# Mutating a minibinder against a HicA family toxin

The target is the toxin component of a bacterial HicA family toxin-antitoxin system, possibly one domain of it: MSKWDKLLEKIGSLSKDMRFDELRKVLESYGYRMSQPKGGSSHCTFRKEGCRPVTIPKHEPIKKVYVEMVKEVIESEVDTDDAE

The starting design is an 87-residue minibinder: NLRRRRRRRRKRRIIRRLIRLRFEVVAYYDEHFGGGEDEEIEEVYYEILEIFDQVDEDNDDEETLLEKLRQMKEKAEELKELIRRRQ

On binder helix 1, I19, R22 and F23 surround target M69, V26 lies against target P53 and T55, and D30 forms a salt bridge with target R47. Helix 2 sets F52 against target V65, Y66 and M69, and the following loop meets target K64.

All structures and binding effects here are model predictions, and experiments might show otherwise. Each variant mutates the incumbent, the best binder so far.

## R16→L, R22→Y, V26→Y, Y46→S

Binder R22 hydrogen-bonds to the backbone of target T55, which V26 also contacts. R16 and Y46 only graze the target.

The variant ranks far worse and has no reliable pose. Two tyrosines a turn apart may crowd the target strand, though their effects are not isolated.

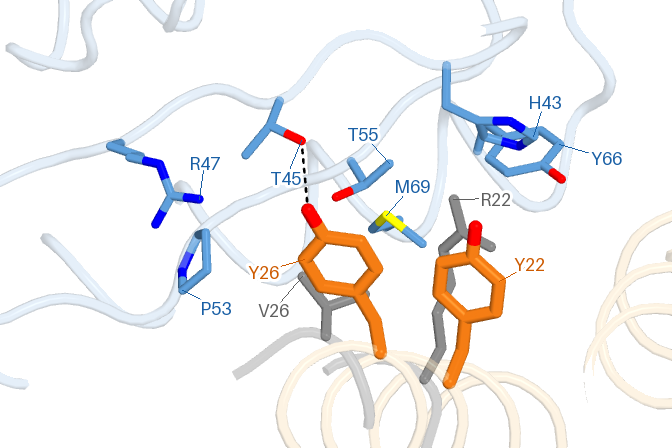
R22→Y and V26→Y near target P53, T55 and M69, with old side chains gray, new ones orange and target residues blue. Dashes in these pictures mark polar contacts in a single prediction; some don't hold up in repeat predictions, and the text doesn't count them.

## I15→L, R22→K, F23→Y, V26→I

Binder F23 rests on target M69 and V73, R22 and V26 meet target T55, and I15 is peripheral.

Predicted affinity is much lower, and the binder's placement is uncertain. One possibility is that the tyrosine hydroxyl suits the nonpolar patch poorly.

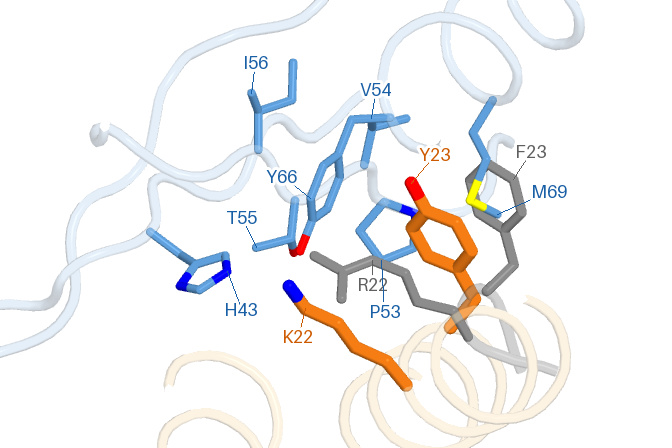
F23→Y and R22→K near target V54, T55 and M69.

## I15→H, F23→L, F52→W, D53→N

Binder F23 and F52 flank target M69, while D53 hydrogen-bonds to target H59, Y66 and K63. I15 makes only glancing contact.

The predicted effect is strongly negative. No dependable pose emerges, but tryptophan may be too large for the space F52 occupies.

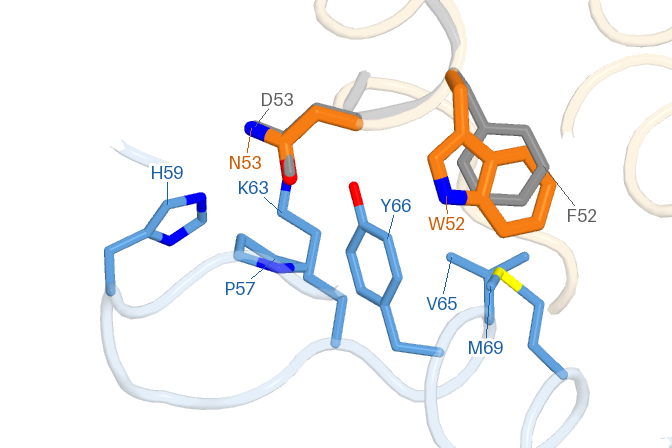
D53→N and F52→W, laid onto the earlier design's pose, near target H59, V65 and Y66.

## R12→Q, V26→W, Y46→N, E57→R

Binder V26 covers target P53 and T55, and E57 lies on target K64 and V65. Y46 brushes target H43, while R12 has no lasting partner.

This set ranks far worse, without a credible pose. Bulk at position 26, or a positive charge beside target K64, could be responsible.

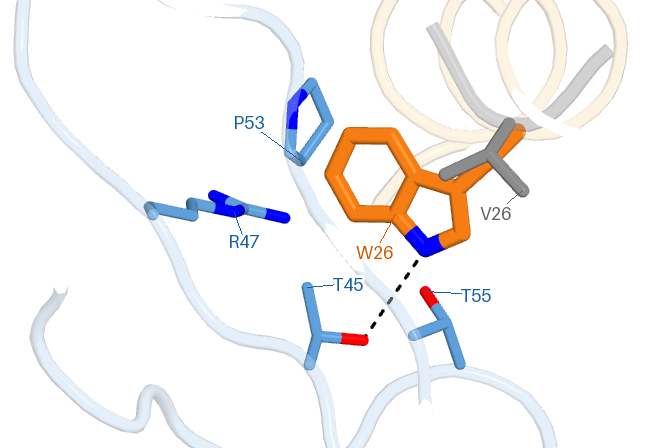
V26→W near target T45, P53 and T55.

## R12→S, I15→E, E24→D, G35→K

The backbone of binder G35 hydrogen-bonds to target K38. R12, I15 and E24 have little or no contact.

The ranking is essentially unchanged, and the incumbent stays. D24 gains a salt bridge to target R52, but E15 sits near the like charge of target E68 and the loop's hydrogen bond disappears. Gains and losses may cancel.

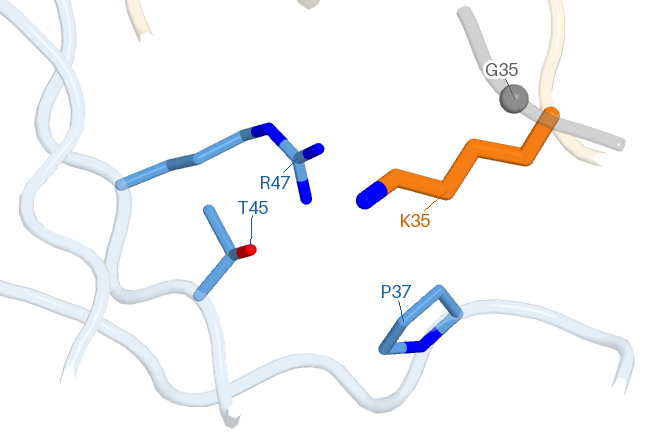
G35→K near target P37, T45 and R47.

## F23→L, G34→Q, D53→A, E57→V

Binder F23 contacts target M69 and V73, D53 bonds to target H59 and Y66, and E57 lies near acidic target E68. G34 has no regular partner.

This variant ranks better, and all four mutations enter the incumbent. L23 keeps the nonpolar contacts, A53 rests on target Y66, and Q34 skims target K38. V57 retains contact with target K64 and V65, and V55 joins it on the latter, while V26 loosens. Relief of charge repulsion at position 57 plausibly helps, though the credit cannot be divided.

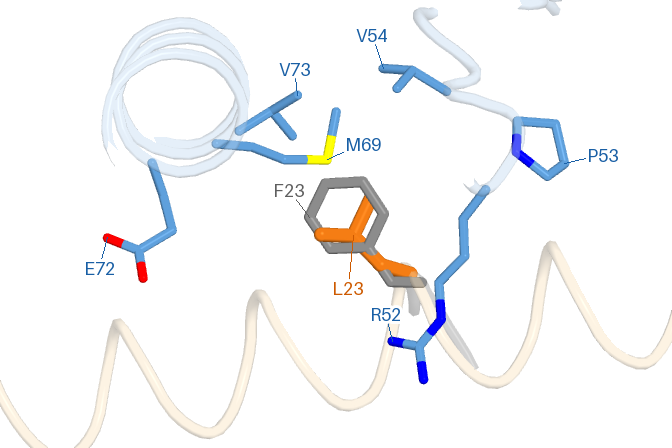
F23→L near target V54, M69 and V73.

## R20→A, F52→M, V57→S, D58→E

Binder R20 and D58 form salt bridges with target E72 and K64, respectively. F52 and V57 share target V65.

Predicted affinity is far lower, with no trustworthy pose. Losing both the aromatic ring and the valine may weaken the nonpolar cover over target V65.

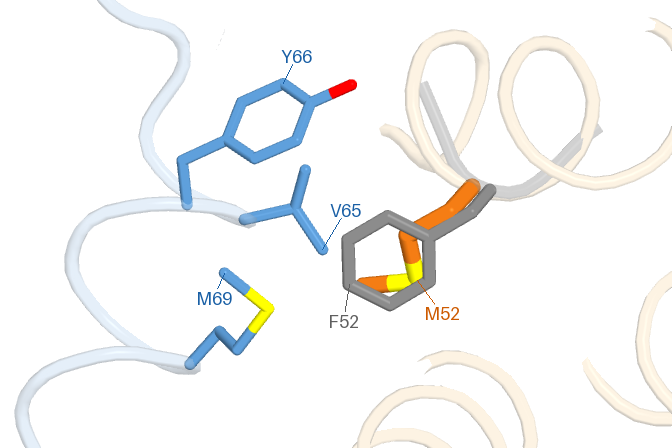
F52→M, laid onto the earlier design's pose, near target V65, Y66 and M69.

## R12→M, I15→V, L18→A, E24→K

In this incumbent, R12 pairs with target E68. E24 grazes target R52, and I15 and L18 lack steady contacts.

The predicted effect is neutral, so nothing is kept. M12 lies against target E68, suggesting that packing can stand in for that salt bridge.

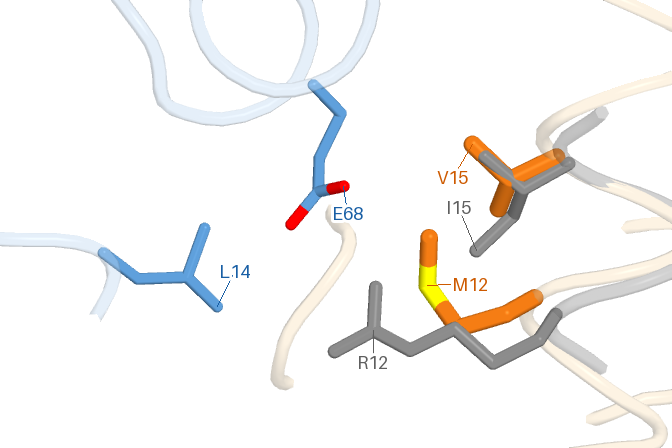
R12→M and I15→V near target L14 and E68.

## L23→F, E24→T, V26→A, V55→I

Binder L23 sits on target M69 and V73, and V55 on target V65. E24 and V26 touch the target lightly.

The variant ranks much worse, and its pose is unresolved. The starting design accommodates F23, so the cause may lie in the other mutations or the combination.

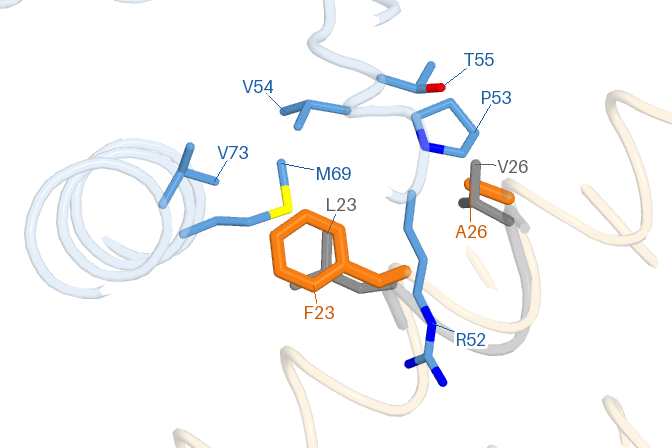
L23→F and V26→A near target P53, T55, M69 and V73.

## R22→H, D30→S, L49→V, F52→T

Binder R22 hydrogen-bonds to target T55, D30 pairs with target R47, L49 meets target H43, and F52 spans target V65, Y66 and M69.

A large negative effect is predicted. H22 lacks the hydrogen bonds, S30 lacks the salt bridge, and T52 no longer reaches target M69, although V49 keeps its partner. The shorter side chains probably give up too much together.

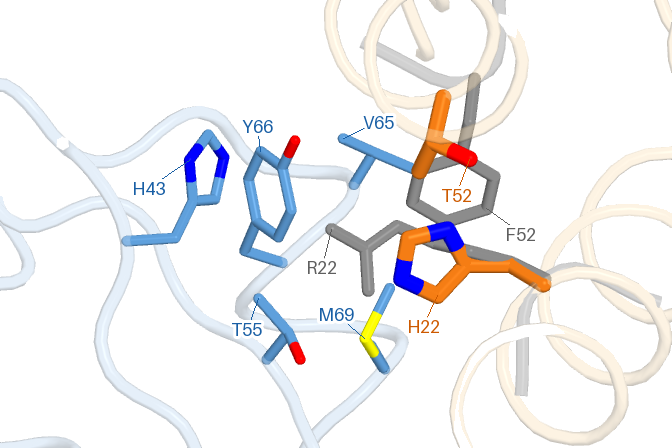
F52→T and R22→H near target T55, Y66 and M69.

## R12→N, R16→K, V26→Y, V55→F

Binder R12 and R16 pair with target E68 and E72. V26 skims target P53 and T55, and V55 contacts target V65.

It ranks far worse than the incumbent. Y26 gains a hydrogen bond to target T45, but both salt bridges vanish and R22 leaves target M69 and the T55 backbone. The ring may displace its neighbor, consistent with earlier aromatics at position 26.

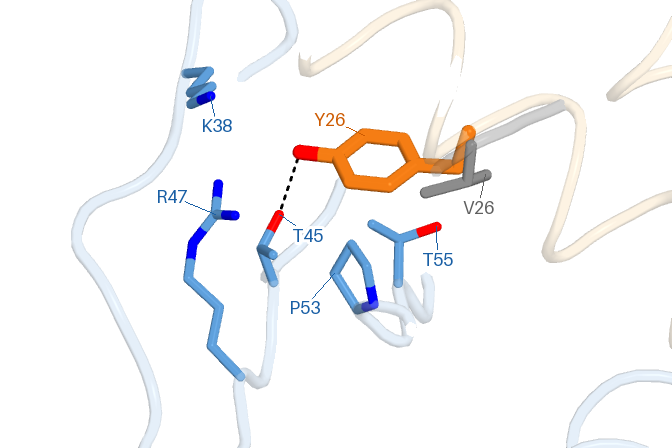
V26→Y near target T45, P53 and T55.

## R12→P, R20→G, V55→I, V57→E

Binder R12 and R20 form salt bridges with target E68 and E72, while both valines lie on target V65.

Predicted affinity is sharply lower. Both bridges go, and E57 bonds to the target V65 backbone but returns a negative charge near target E68. Proline and glycine may also destabilize helix 1.

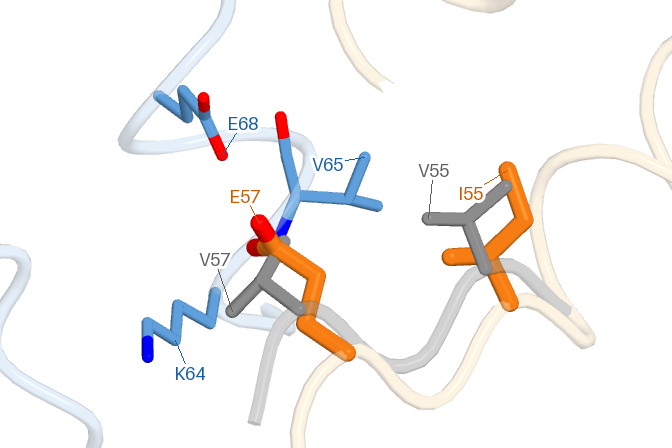
V57→E and V55→I near target K64, V65 and E68.

## R12→Q, I19→L, Q34→M, A53→I

Binder I19 nestles among target E68, M69 and E72, and A53 against target Y66. R12 pairs with target E68, and Q34 brushes target K38.

The result ranks far worse. With no reliable pose, contacts cannot explain it, though altered shape at 19 or 53 is a candidate.

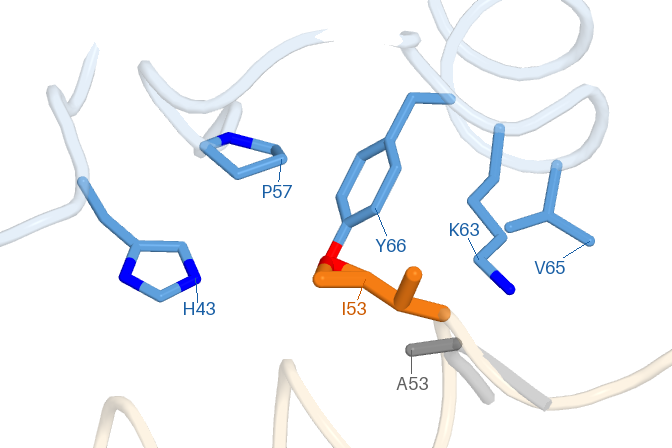
A53→I near target K63, V65 and Y66.

## R12→M, R20→Q, R22→N, V26→T

Binder R12 and R20 pair with target E68 and E72. R22 bonds to target T55, and V26 just reaches target P53.

The predicted effect is positive, making this the incumbent. M12 lies on target E68, Q20 hydrogen-bonds to target R52, N22 keeps target M69, and T26 and A27 settle against target P53. Several salt bridges and hydrogen bonds are lost, so closer seating of helix 1 may be the benefit. No single mutation is isolated.

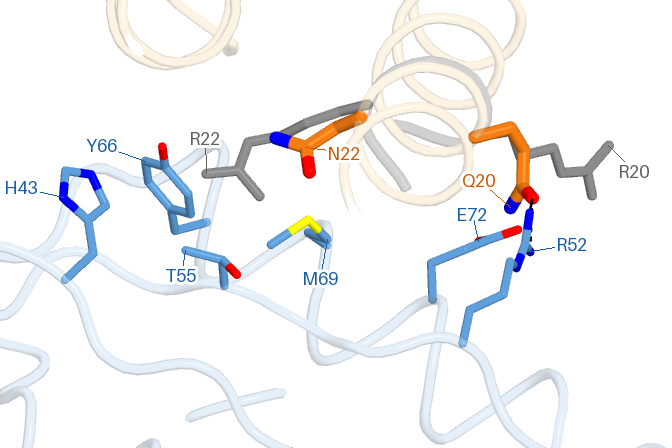
R22→N and R20→Q near target R52, T55, M69 and E72.

## N22→S, L23→Y, A53→N, V55→P

Binder L23 now lies among target R52, V54, M69 and V73. N22 contacts target M69, V55 meets target V65, and A53 is marginal.

Much lower affinity is predicted, and no convincing pose forms. Tyrosine again may be too large or polar at 23, and proline could distort the loop.

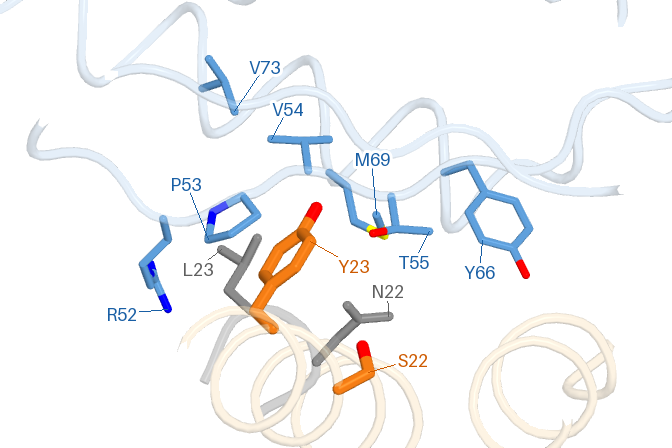
L23→Y and N22→S near target V54, M69 and V73.

## L2→P, R6→L, Q20→R, G36→L

Of these binder residues, only Q20 has a steady partner, target R52.

The variant ranks about level, and the incumbent remains. R20 loses the hydrogen bond, which suggests that this bond is not essential.

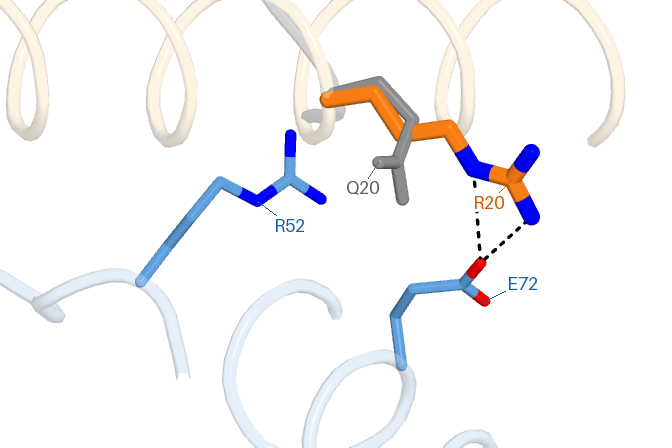
Q20→R near target R52 and E72.

## I19→F, A27→L, D30→E, F52→Q

Binder I19 and F52 share target M69. A27 and D30 lie on target P53, with D30 also bridging to target R47.

The predicted effect is heavily negative, leaving the pose uncertain. Larger residues may crowd helix 1, while glutamine offers less nonpolar surface than F52.

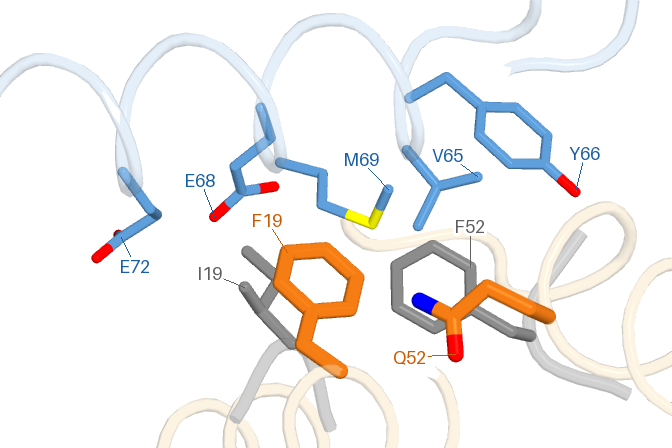
I19→F and F52→Q near target V65, Y66, M69 and E72.

## I19→W, Q20→Y, D30→W, A53→W

Binder I19 rests on the target helix, Q20 bonds to target R52, and D30 pairs with target R47. A53 makes slight contact.

This variant ranks far worse. All four aromatics find contacts, including hydrogen bonds from Y20 to target E72 and W30 to target T45. However, the D30 salt bridge is gone, and L23 and A27 leave target R52. The added bulk may disturb the close fit.

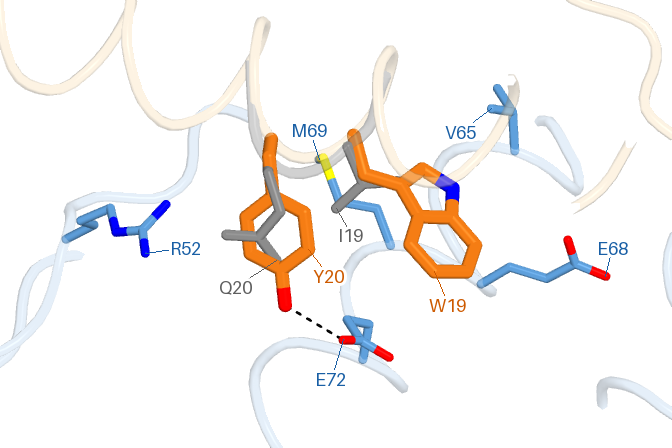
I19→W and Q20→Y near target R52, M69 and E72.

## The final design and what the target wants

The best design carries R12→M, R20→Q, R22→N, F23→L, V26→T, G34→Q, D53→A and E57→V. It ranks better than the start, and its interface is confidently predicted.

Its sequence is: NLRRRRRRRRKMRIIRRLIQLNLEVTAYYDEHFQGGEDEEIEEVYYEILEIFAQVDVDNDDEETLLEKLRQMKEKAEELKELIRRRQ

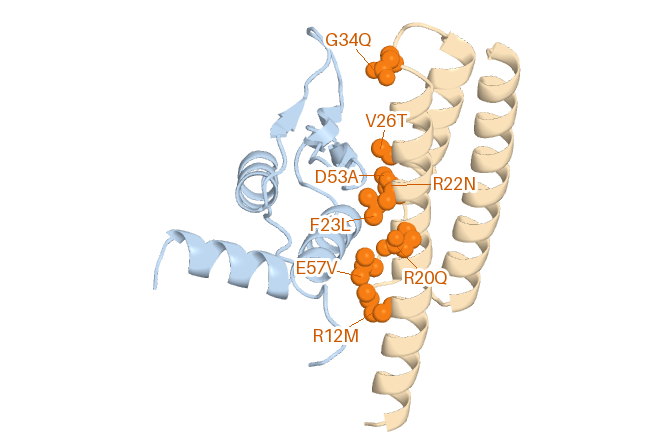
The final complex, with the target pale blue, the binder pale orange and side chains that differ from the start as orange spheres.

The predictions favor a nonpolar core of binder I19, L23 and F52 around target M69, with V55 and V57 covering target V65. They favor compact residues at 22, 26 and 27, and retain D30 and D58 opposite target R47 and K64. Positions 12, 15, 20 and 24 appear more tolerant.

Because mutations come in groups, these preferences are inferences. The predictions disfavor sets that place aromatics at 19 or 26, tyrosine at 23 or charge at 57, or that replace D30, F52 or V55. A close fit of moderately sized side chains appears to suit this target better than extra contacts from bulky ones.